User: The target is an N-acetylmuramoyl-L-alanine amidase from Bacillales, and the binder is an 81-residue minibinder.

Target: MVAITEDFIPISNTNRPGTVLAPTHVTVHETANTDVGADAAMHADYVKGQDAQDRQVSWHYTVDDETIIQHLPNDEIGWHAGSEGNDQSVGIELCVNQNGNFAQTRAQAVELIQMLMSDLNVSLENVVTH

Starting design: VSRREAKEEFFRSQARLRIRFLRENGIPLADKLEGLLAAAEGADSEERLAIYVKIKEEMLSFLRGSSPAIRAAYADFYRRN

Predicted complex (target, then binder):
């Protein structure tokens, strides 16, 4: 069983588009931020902030070695994978912070992906990397 | 242009696209949203943003309750615009 913390981007933010997603895919990304402390909580603060709005980025989940945080409902579009990827997929970001245990992060990501595959009826071949 | 003005123009532009989709597909919600958008023109800045958010919420609620065909049509429309 995987524990997920909901911390949604406010509907008033420009990077929460407010349109419906019927997901057929799951897209897995890495955050590319190796800084100490660049964990899921830091990314939750970032995606709710002004810079994420200015850059027009948003995604559904961030995973680190201790937590999984959900930023958007699964039935809403995020801006994480370009036009086609955004229209078809739930976006997951894996933290790569220096002070994190990436093996544990990967283990949590596998549990989340399995849950999403079951909940959204997405086959393994439609779990892709970006 | 200030960050606030840019945000309001973005929301206004999105509201117009939503209304255009609804009109092109003969969906009565267009009338309500057009009325809200017109009311925003006479509102102060705090009230304007609240109205734009309400338009977004109304559209999202409509899409969630709509047929798969309508949701697919909007996804295609949204991608083009």
């Amino acid at each position: 069983m995987v524990a997920i913390t909901e911390d949604f981007i406010p509907i008033s933010n420009t990077n929460r588009p407010g349109t419906v997603l019927a997901p057929t895919h799951v897209t897995v990304h890495e955050t590319a931020n190796t800084d100490v402390g660049a964990d899921a909580a830091m990314h939750a603060d970032y995606v709710k902030g002004q810079d994420a709005q200015d850059r027009q980025v948003s995604w559904h989940y961030t995973v680190d070695d201790e937590t999984i945080i959900q930023h958007l409902p699964n039935d809403e579009i995020g801006w994480h994978a370009g036009s086609e990827g955004n229209d078809q997929s739930v976006g997951i970001e894996l933290c790569v912070n220096q002070n994190g245990n990436f093996a544990q992060t990967r283990a949590q990501a596998v549990e989340l992906i399995q849950m999403l595959m079951s909940d959204l009826n997405v086959s393994l071949e439609n779990v892709v990397t970006h | 242009v200030s960050r606030r003005e840019a945000k309001e123009e973005f929301f206004r532009s999105q509201a117009r696209l939503r209304i255009r989709f609804l009109r092109e597909n003969g969906i009565p919600l267009a009338d309500k949203l057009e009325g809200l958008l017109a009311a925003a023109e006479g509102a102060d800045s705090e009230e304007r943003l609240a109205i734009y958010v309400k338009i977004k919420e109304e559209m999202l609620s409509f899409l969630r309750g709509s047929s798969p065909a309508i949701r697919a049509a909007y996804a295609d429309f949204y991608r083009r615009n």

How does this design sit?

Model: The structures, and every verdict on whether binding rises, falls or holds, are computed rather than measured. The binder rests mainly on target loops. From helix 3, Lys56 hydrogen-bonds to the backbone of target Ile11, Asn13 and Arg16, Leu60 lies against target Gly18, Thr19 and Glu76, and Arg64 forms salt bridges with target Asp75 and Glu76. Helix 1 covers target Thr14, and its Arg3 pairs with target Asp54. On helix 4, Arg79 pairs with target Asp87. This design is the baseline until a variant beats it.

User: Tag the variant with Arg3→Gln, Lys7→His, Val53→Gln and Lys56→Leu: better, worse or tie?

Model: Far worse, as predicted. No reliable pose emerges. Leucine's side chain cannot donate the hydrogen bonds that Lys56 gives the target backbone, a plausible cause, though this round cannot separate the four substitutions.

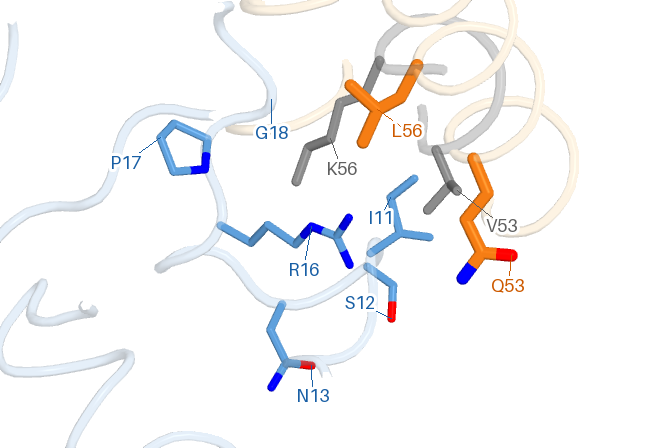
Lys56→Leu and Val53→Gln near target Ile11, Ser12, Asn13 and Arg16, with old side chains gray, new ones orange and target residues blue. These views use one predicted model apiece and draw its polar contacts as dashes; the text follows the consensus of the predictions, so the two can differ.

User: Leu63→Ile with Arg79→Ala would impair recognition of the target. True?

Model: True, predicted recognition is impaired. Ile63 touches target Val20 as leucine does, but Ala79 loses the salt bridge and hardly reaches target Asp87. Binder Tyr78 also loses its hydrogen bond to target Trp79. The missing polar contacts probably outweigh some new packing elsewhere.

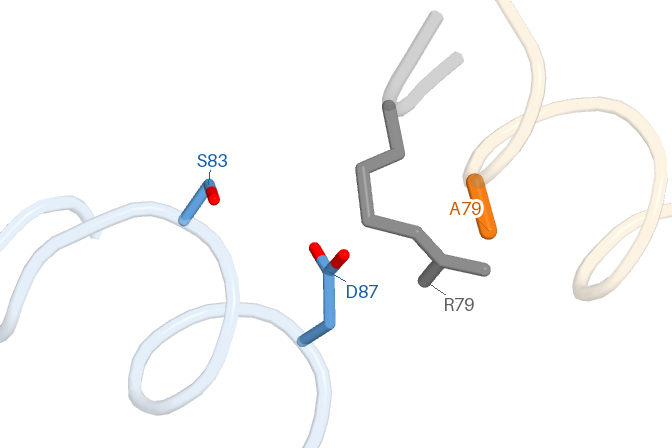
Arg79→Ala beside target Ser83 and Asp87.

User: Does the variant with Arg18→Thr and Leu60→Thr lose affinity?

Model: Yes, predicted affinity falls sharply. Thr18 lacks arginine's reach to the backbone of target Pro17. Thr60 hydrogen-bonds to the backbone of target Gly18 but gives up leucine's broad packing, and binder Lys56 lets go of target Asn13. The new bond appears to be poor compensation.

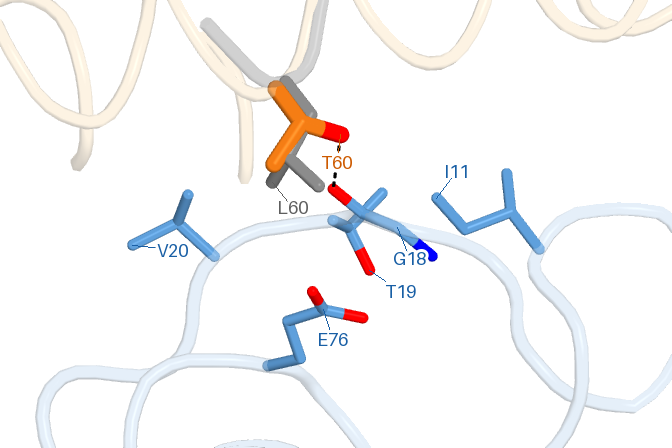
Leu60→Thr beside target Gly18, Thr19 and Glu76.

User: Better, worse or tie for Lys7→Leu, Glu57→Gln, Leu60→Phe and Arg64→Ile?

Model: Far worse in the prediction, with no dependable placement. Isoleucine cannot pair with target Asp75 and Glu76, leucine cannot keep Lys7's bond to the backbone of target Ser12, and phenylalanine may crowd Leu60's site. Any of these could contribute.

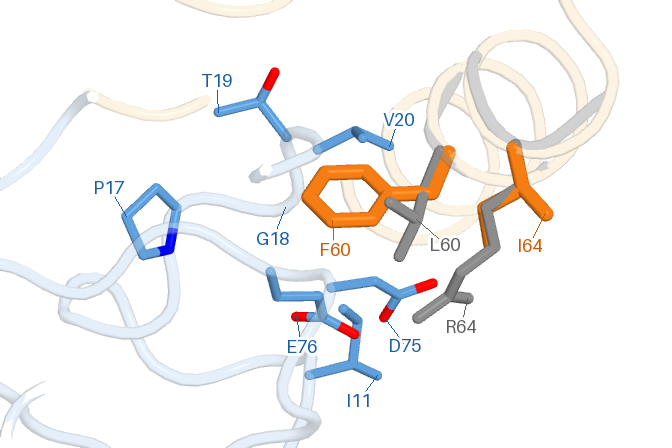
Leu60→Phe and Arg64→Ile, laid onto the baseline pose, near target Thr19, Asp75 and Glu76.

User: Lys56→Arg with Arg79→Tyr would impair recognition. Is that true?

Model: True, and the predicted loss is large. Arg56 still bonds to the backbone of target Ile11 and Arg16, but loses target Asn13 and lysine's packing. Tyr79 offers target Asp87 a hydrogen bond in place of a salt bridge. Both sites seem to accept an imperfect substitute at a cost.

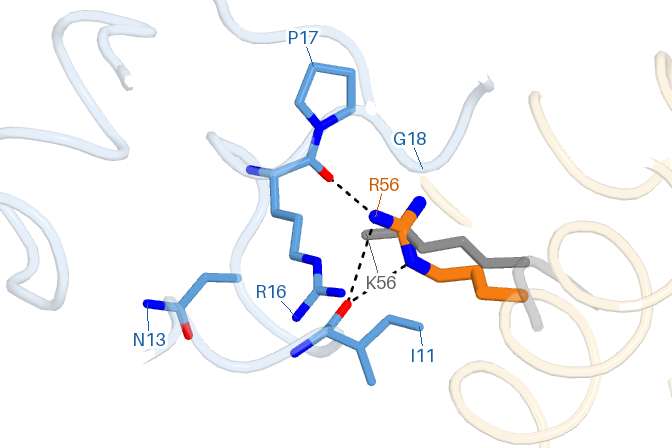
Lys56→Arg among target Ile11, Asn13 and Arg16.

User: Is affinity lost with Arg18→Tyr and Lys56→Arg?

Model: Yes, computed affinity drops. Position 18 moves its backbone bond from target Pro17 to Gly18. Arg56 picks up target Pro17 but again misses target Asn13, suggesting that its flat guanidinium group fits this loop less well than lysine's compact ammonium group.

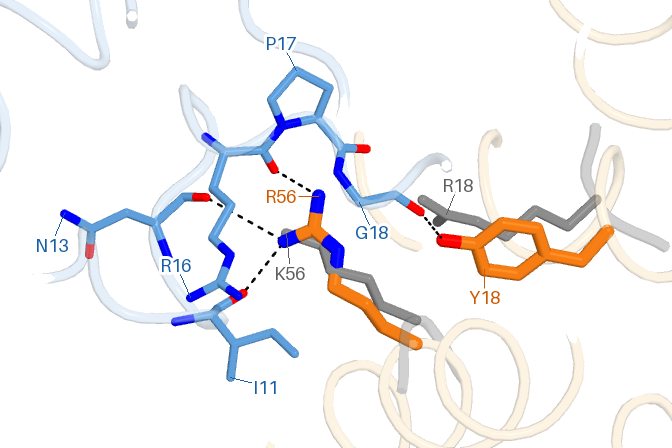
Lys56→Arg and Arg18→Tyr near target Asn13, Pro17 and Gly18.

User: How would you tag Lys56→Glu with Arg64→Leu: better, worse or tie?

Model: Far worse, by prediction. The binder takes a different pose, with Glu56 hydrogen-bonding to target Gln114 and Leu64 against target Arg106, Val110 and Ile113. Losing both positive charges probably spoils the match to the original site's backbone carbonyls and acidic side chains.

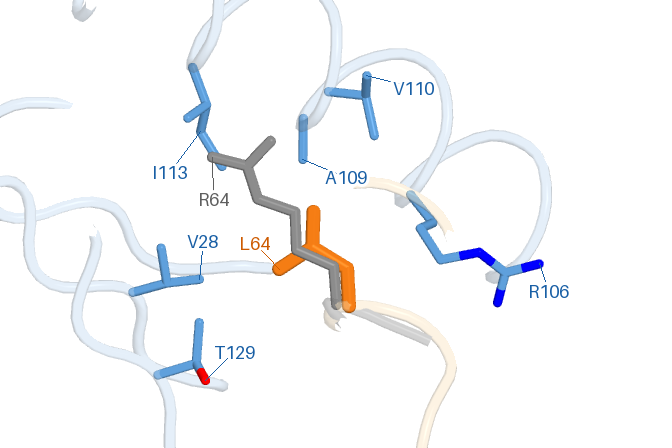
Arg64→Leu, with the old binder laid onto the new pose, near target Arg106, Val110 and Ile113.

User: True or not: Arg3→Gln, Phe10→Trp, Lys56→Met and Leu63→Phe would impair recognition.

Model: True, modelled recognition weakens. The larger Trp10 extends from target Thr14 to target Pro17 and Trp79, and Phe63 stays on target Val20. However, Gln3 loses the salt bridge to target Asp54, and Met56 merely rests on target Ile11. Extra packing apparently fails to replace those polar bonds.

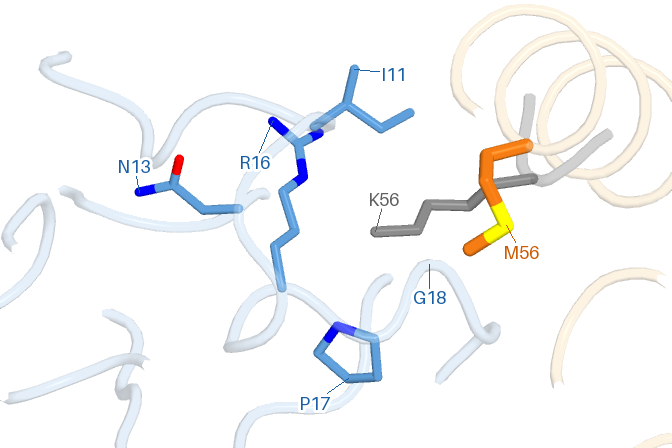
Lys56→Met beside target Ile11, Asn13 and Arg16.

User: Does the variant with Ala75→Leu and Tyr78→Ser lose affinity?

Model: No, it gains predicted affinity, and both substitutions enter the baseline. Leu75 reaches target Ile77, whereas alanine has no lasting contact. Ser78 gives up tyrosine's contacts with target Thr19 and Trp79. The new hydrophobic pairing may outweigh that loss, but neither change is tested alone.

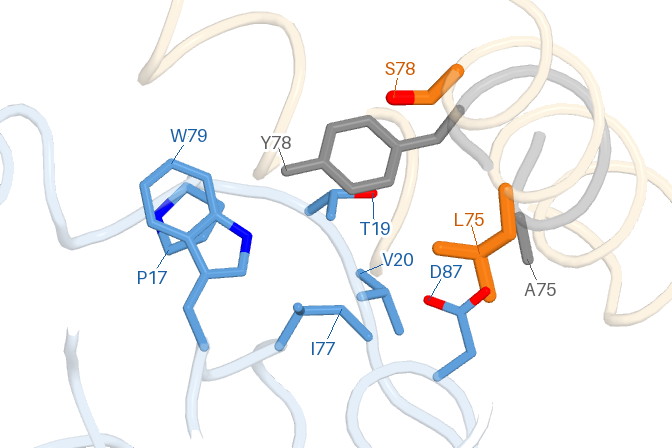
Tyr78→Ser and Ala75→Leu near target Thr19, Ile77 and Trp79.

User: Tag Leu63→Ile with Ser78→Tyr as better, worse or tie.

Model: Worse than the new baseline, as computed. The restored Tyr78 lies against target Thr19 and Ile77, while binder Leu75 loses its hold on the latter, so the two may compete. Ile63 keeps target Val20 but drops target Thr19, which Leu63 touches in this baseline.

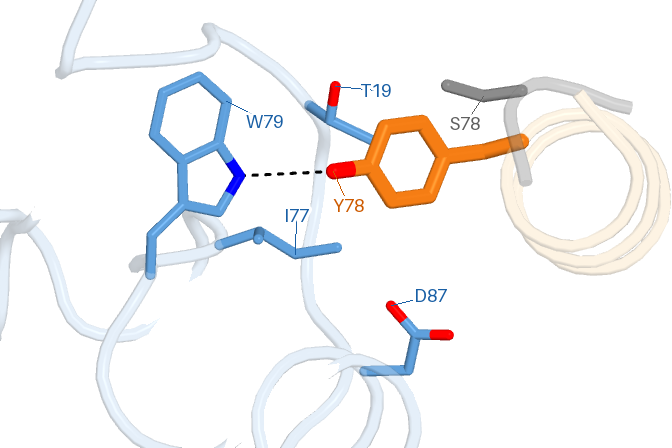
Ser78→Tyr beside target Thr19, Ile77 and Trp79.

User: Arg3→Asn, Phe10→Ala, Lys56→Met and Arg79→Gln would impair recognition. True?

Model: True, predicted recognition suffers badly, and the pose is uncertain. The new side chains cannot form salt bridges to target Asp54 and Asp87 or reproduce Lys56's backbone bonds, and no ring remains at position 10 to cover target Thr14. The damage is plausibly cumulative.

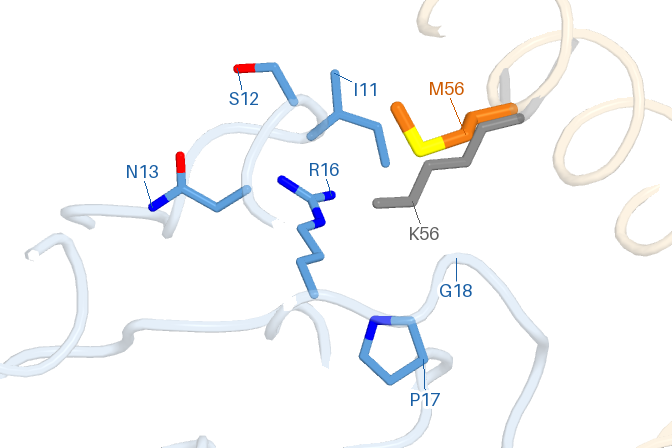
Lys56→Met, laid onto the baseline pose, near target Ile11, Asn13 and Arg16.

User: Do Arg3→Ala and Leu75→Val cost affinity?

Model: Yes, affinity is expected to fall. Ala3 leaves target Gln50 and Asp54, and the shorter Val75 touches target Asp87 instead of Ile77, a poorer partner for a nonpolar group. Either change could be responsible.

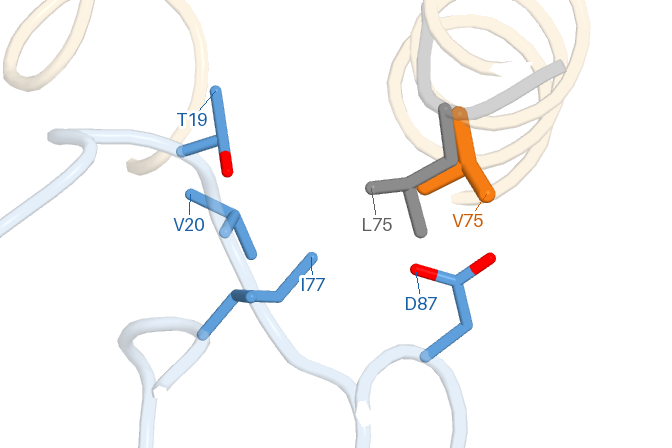
Leu75→Val beside target Ile77 and Asp87.

User: Which tag fits Arg3→Pro, Phe11→Leu, Leu49→Ile and Arg79→Lys: better, worse or tie?

Model: Worse, by a wide predicted margin. Pro3 loses arginine's contacts, and binder Lys56 slips off target Gly18. Yet Leu11 still meets target Thr14, Lys79 keeps the baseline's bonds to target Ser83 and Asp87, and position 49 has no stable contact either way. The contacts do not clearly explain so large a drop.

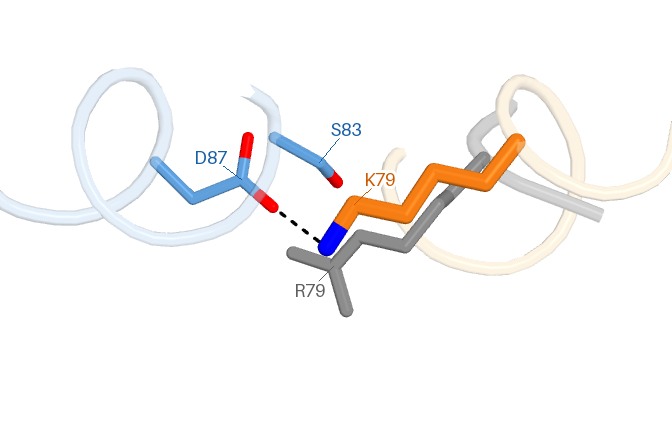
Arg79→Lys beside target Ser83 and Asp87.

User: Just Phe11→Leu and Arg79→Lys would impair recognition. True?

Model: Not true; predicted recognition improves, and both join the baseline. Leu11 only grazes target Ser12 and Thr14, while Lys79 keeps the salt bridge to target Asp87 without the bond to target Ser83. The contacts leave the gain unexplained. The previous round's loss therefore points to Arg3→Pro, Leu49→Ile or their combination.

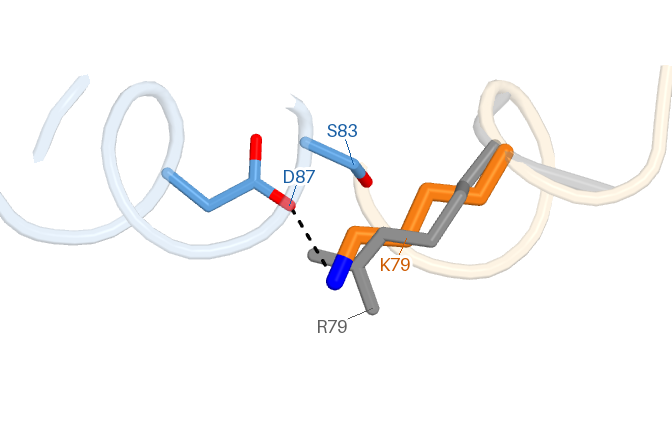
Arg79→Lys with target Ser83 and Asp87.

User: Does the variant with Lys7→Ile and Pro28→Ala lose affinity?

Model: Yes, a great deal of predicted affinity is lost. Ile7 stays against target Thr14 but cannot hydrogen-bond to the backbone of target Ser12. That may be the cause, although replacing Pro28, off the interface in helix 2, could affect the binder's own shape.

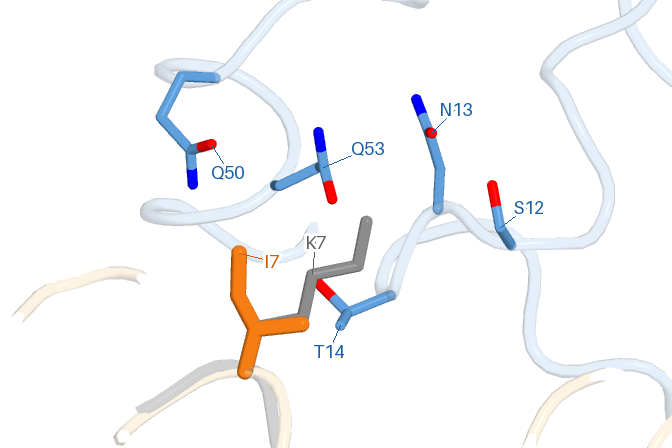
Lys7→Ile near target Ser12, Asn13 and Thr14.

User: Better, worse or tie for Arg3→Pro, Ala6→Lys, Leu33→Phe and Asp76→Glu?

Model: Better in the prediction, and all four are carried into the baseline. Pro3 only brushes target Gln50, and the other three make no persistent target contact, so the interface offers no clear reason. The salt bridge to target Asp54 appears dispensable here, which casts suspicion on the earlier Leu49→Ile without isolating it.

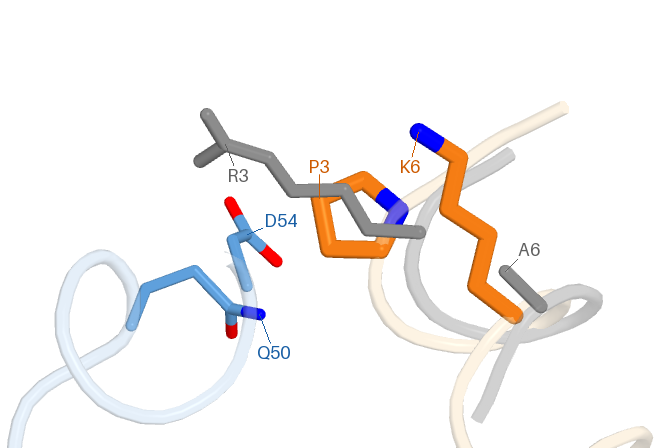
Arg3→Pro and Ala6→Lys near target Gln50 and Asp54.

User: Leu60→Arg with Arg71→Glu would impair recognition. Is that so?

Model: It is, severely, according to the prediction, and no trustworthy pose remains. Arg60 brings a long, charged side chain to where leucine fits against target Gly18 and Thr19, while Glu71 shortens and reverses the charge of a residue resting on target Val20. Either could disrupt the fit.

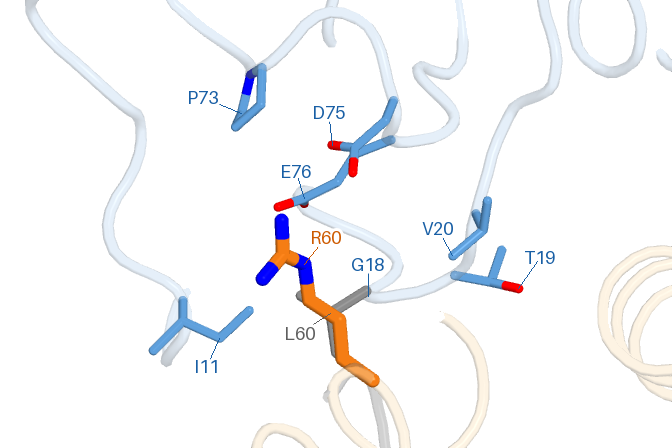
Leu60→Arg, laid onto the baseline pose, near target Gly18, Thr19 and Glu76.

User: Is affinity lost with Lys56→Met and Arg64→Ala?

Model: Yes, computed affinity drops steeply, and the binder cannot be placed with confidence. The likely reason is that helix 3 loses both the group that bonds to the target backbone and the charge that pairs with target Asp75 and Glu76.

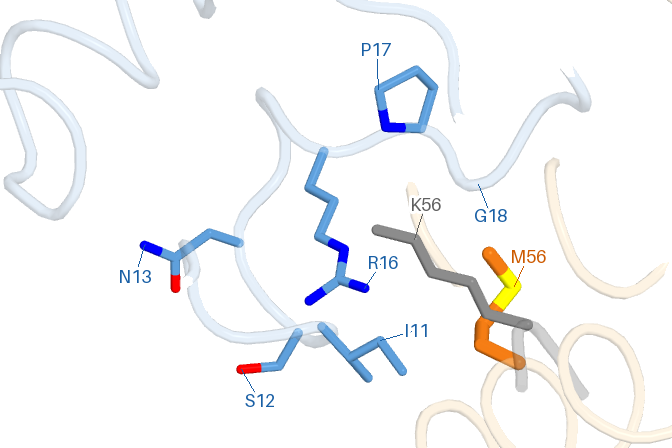
Lys56→Met near target Ile11, Asn13 and Arg16.

User: Which design is best overall?

Model: The current baseline, predicted to be far better than the start. It carries Arg3→Pro, Ala6→Lys, Phe11→Leu, Leu33→Phe, Ala75→Leu, Asp76→Glu, Tyr78→Ser and Arg79→Lys, and its interface is modelled with confidence.

Final design: VSPREKKEEFLRSQARLRIRFLRENGIPLADKFEGLLAAAEGADSEERLAIYVKIKEEMLSFLRGSSPAIRAAYLEFSKRN

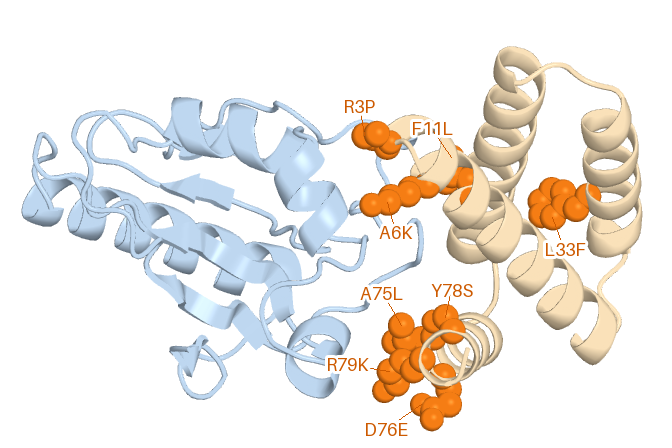
The whole final complex, with the target pale blue, the binder pale orange and side chains that differ from the start as orange spheres.

User: What does this target want from a binder?

Model: Substitutions always come in groups here, so each position's role is an inference. On helix 3, the predictions favor lysine at 56 to bond with the backbone of target Ile11, Asn13 and Arg16, leucine at 60 to fit against target Gly18, Thr19 and Glu76, and arginine at 64 to pair with target Asp75 and Glu76.

Around that core, they favor a hydrophobic side chain at 75 long enough to reach target Ile77, as leucine does alongside a small Ser78, and a positive charge at 79 facing target Asp87. The best design also keeps Lys7 on target Ser12, Phe10 on target Thr14, Arg18 bonded to the backbone of target Pro17, Leu63 and Tyr74 on target Thr19, and Arg71 on target Val20.

The predictions disfavor variants that replace Lys56, even with arginine, make position 7 or 64 nonpolar, remove the charge at 79, or put a polar, charged or aromatic residue at 60. They favor adding packing at the edge while the central polar contacts stay intact.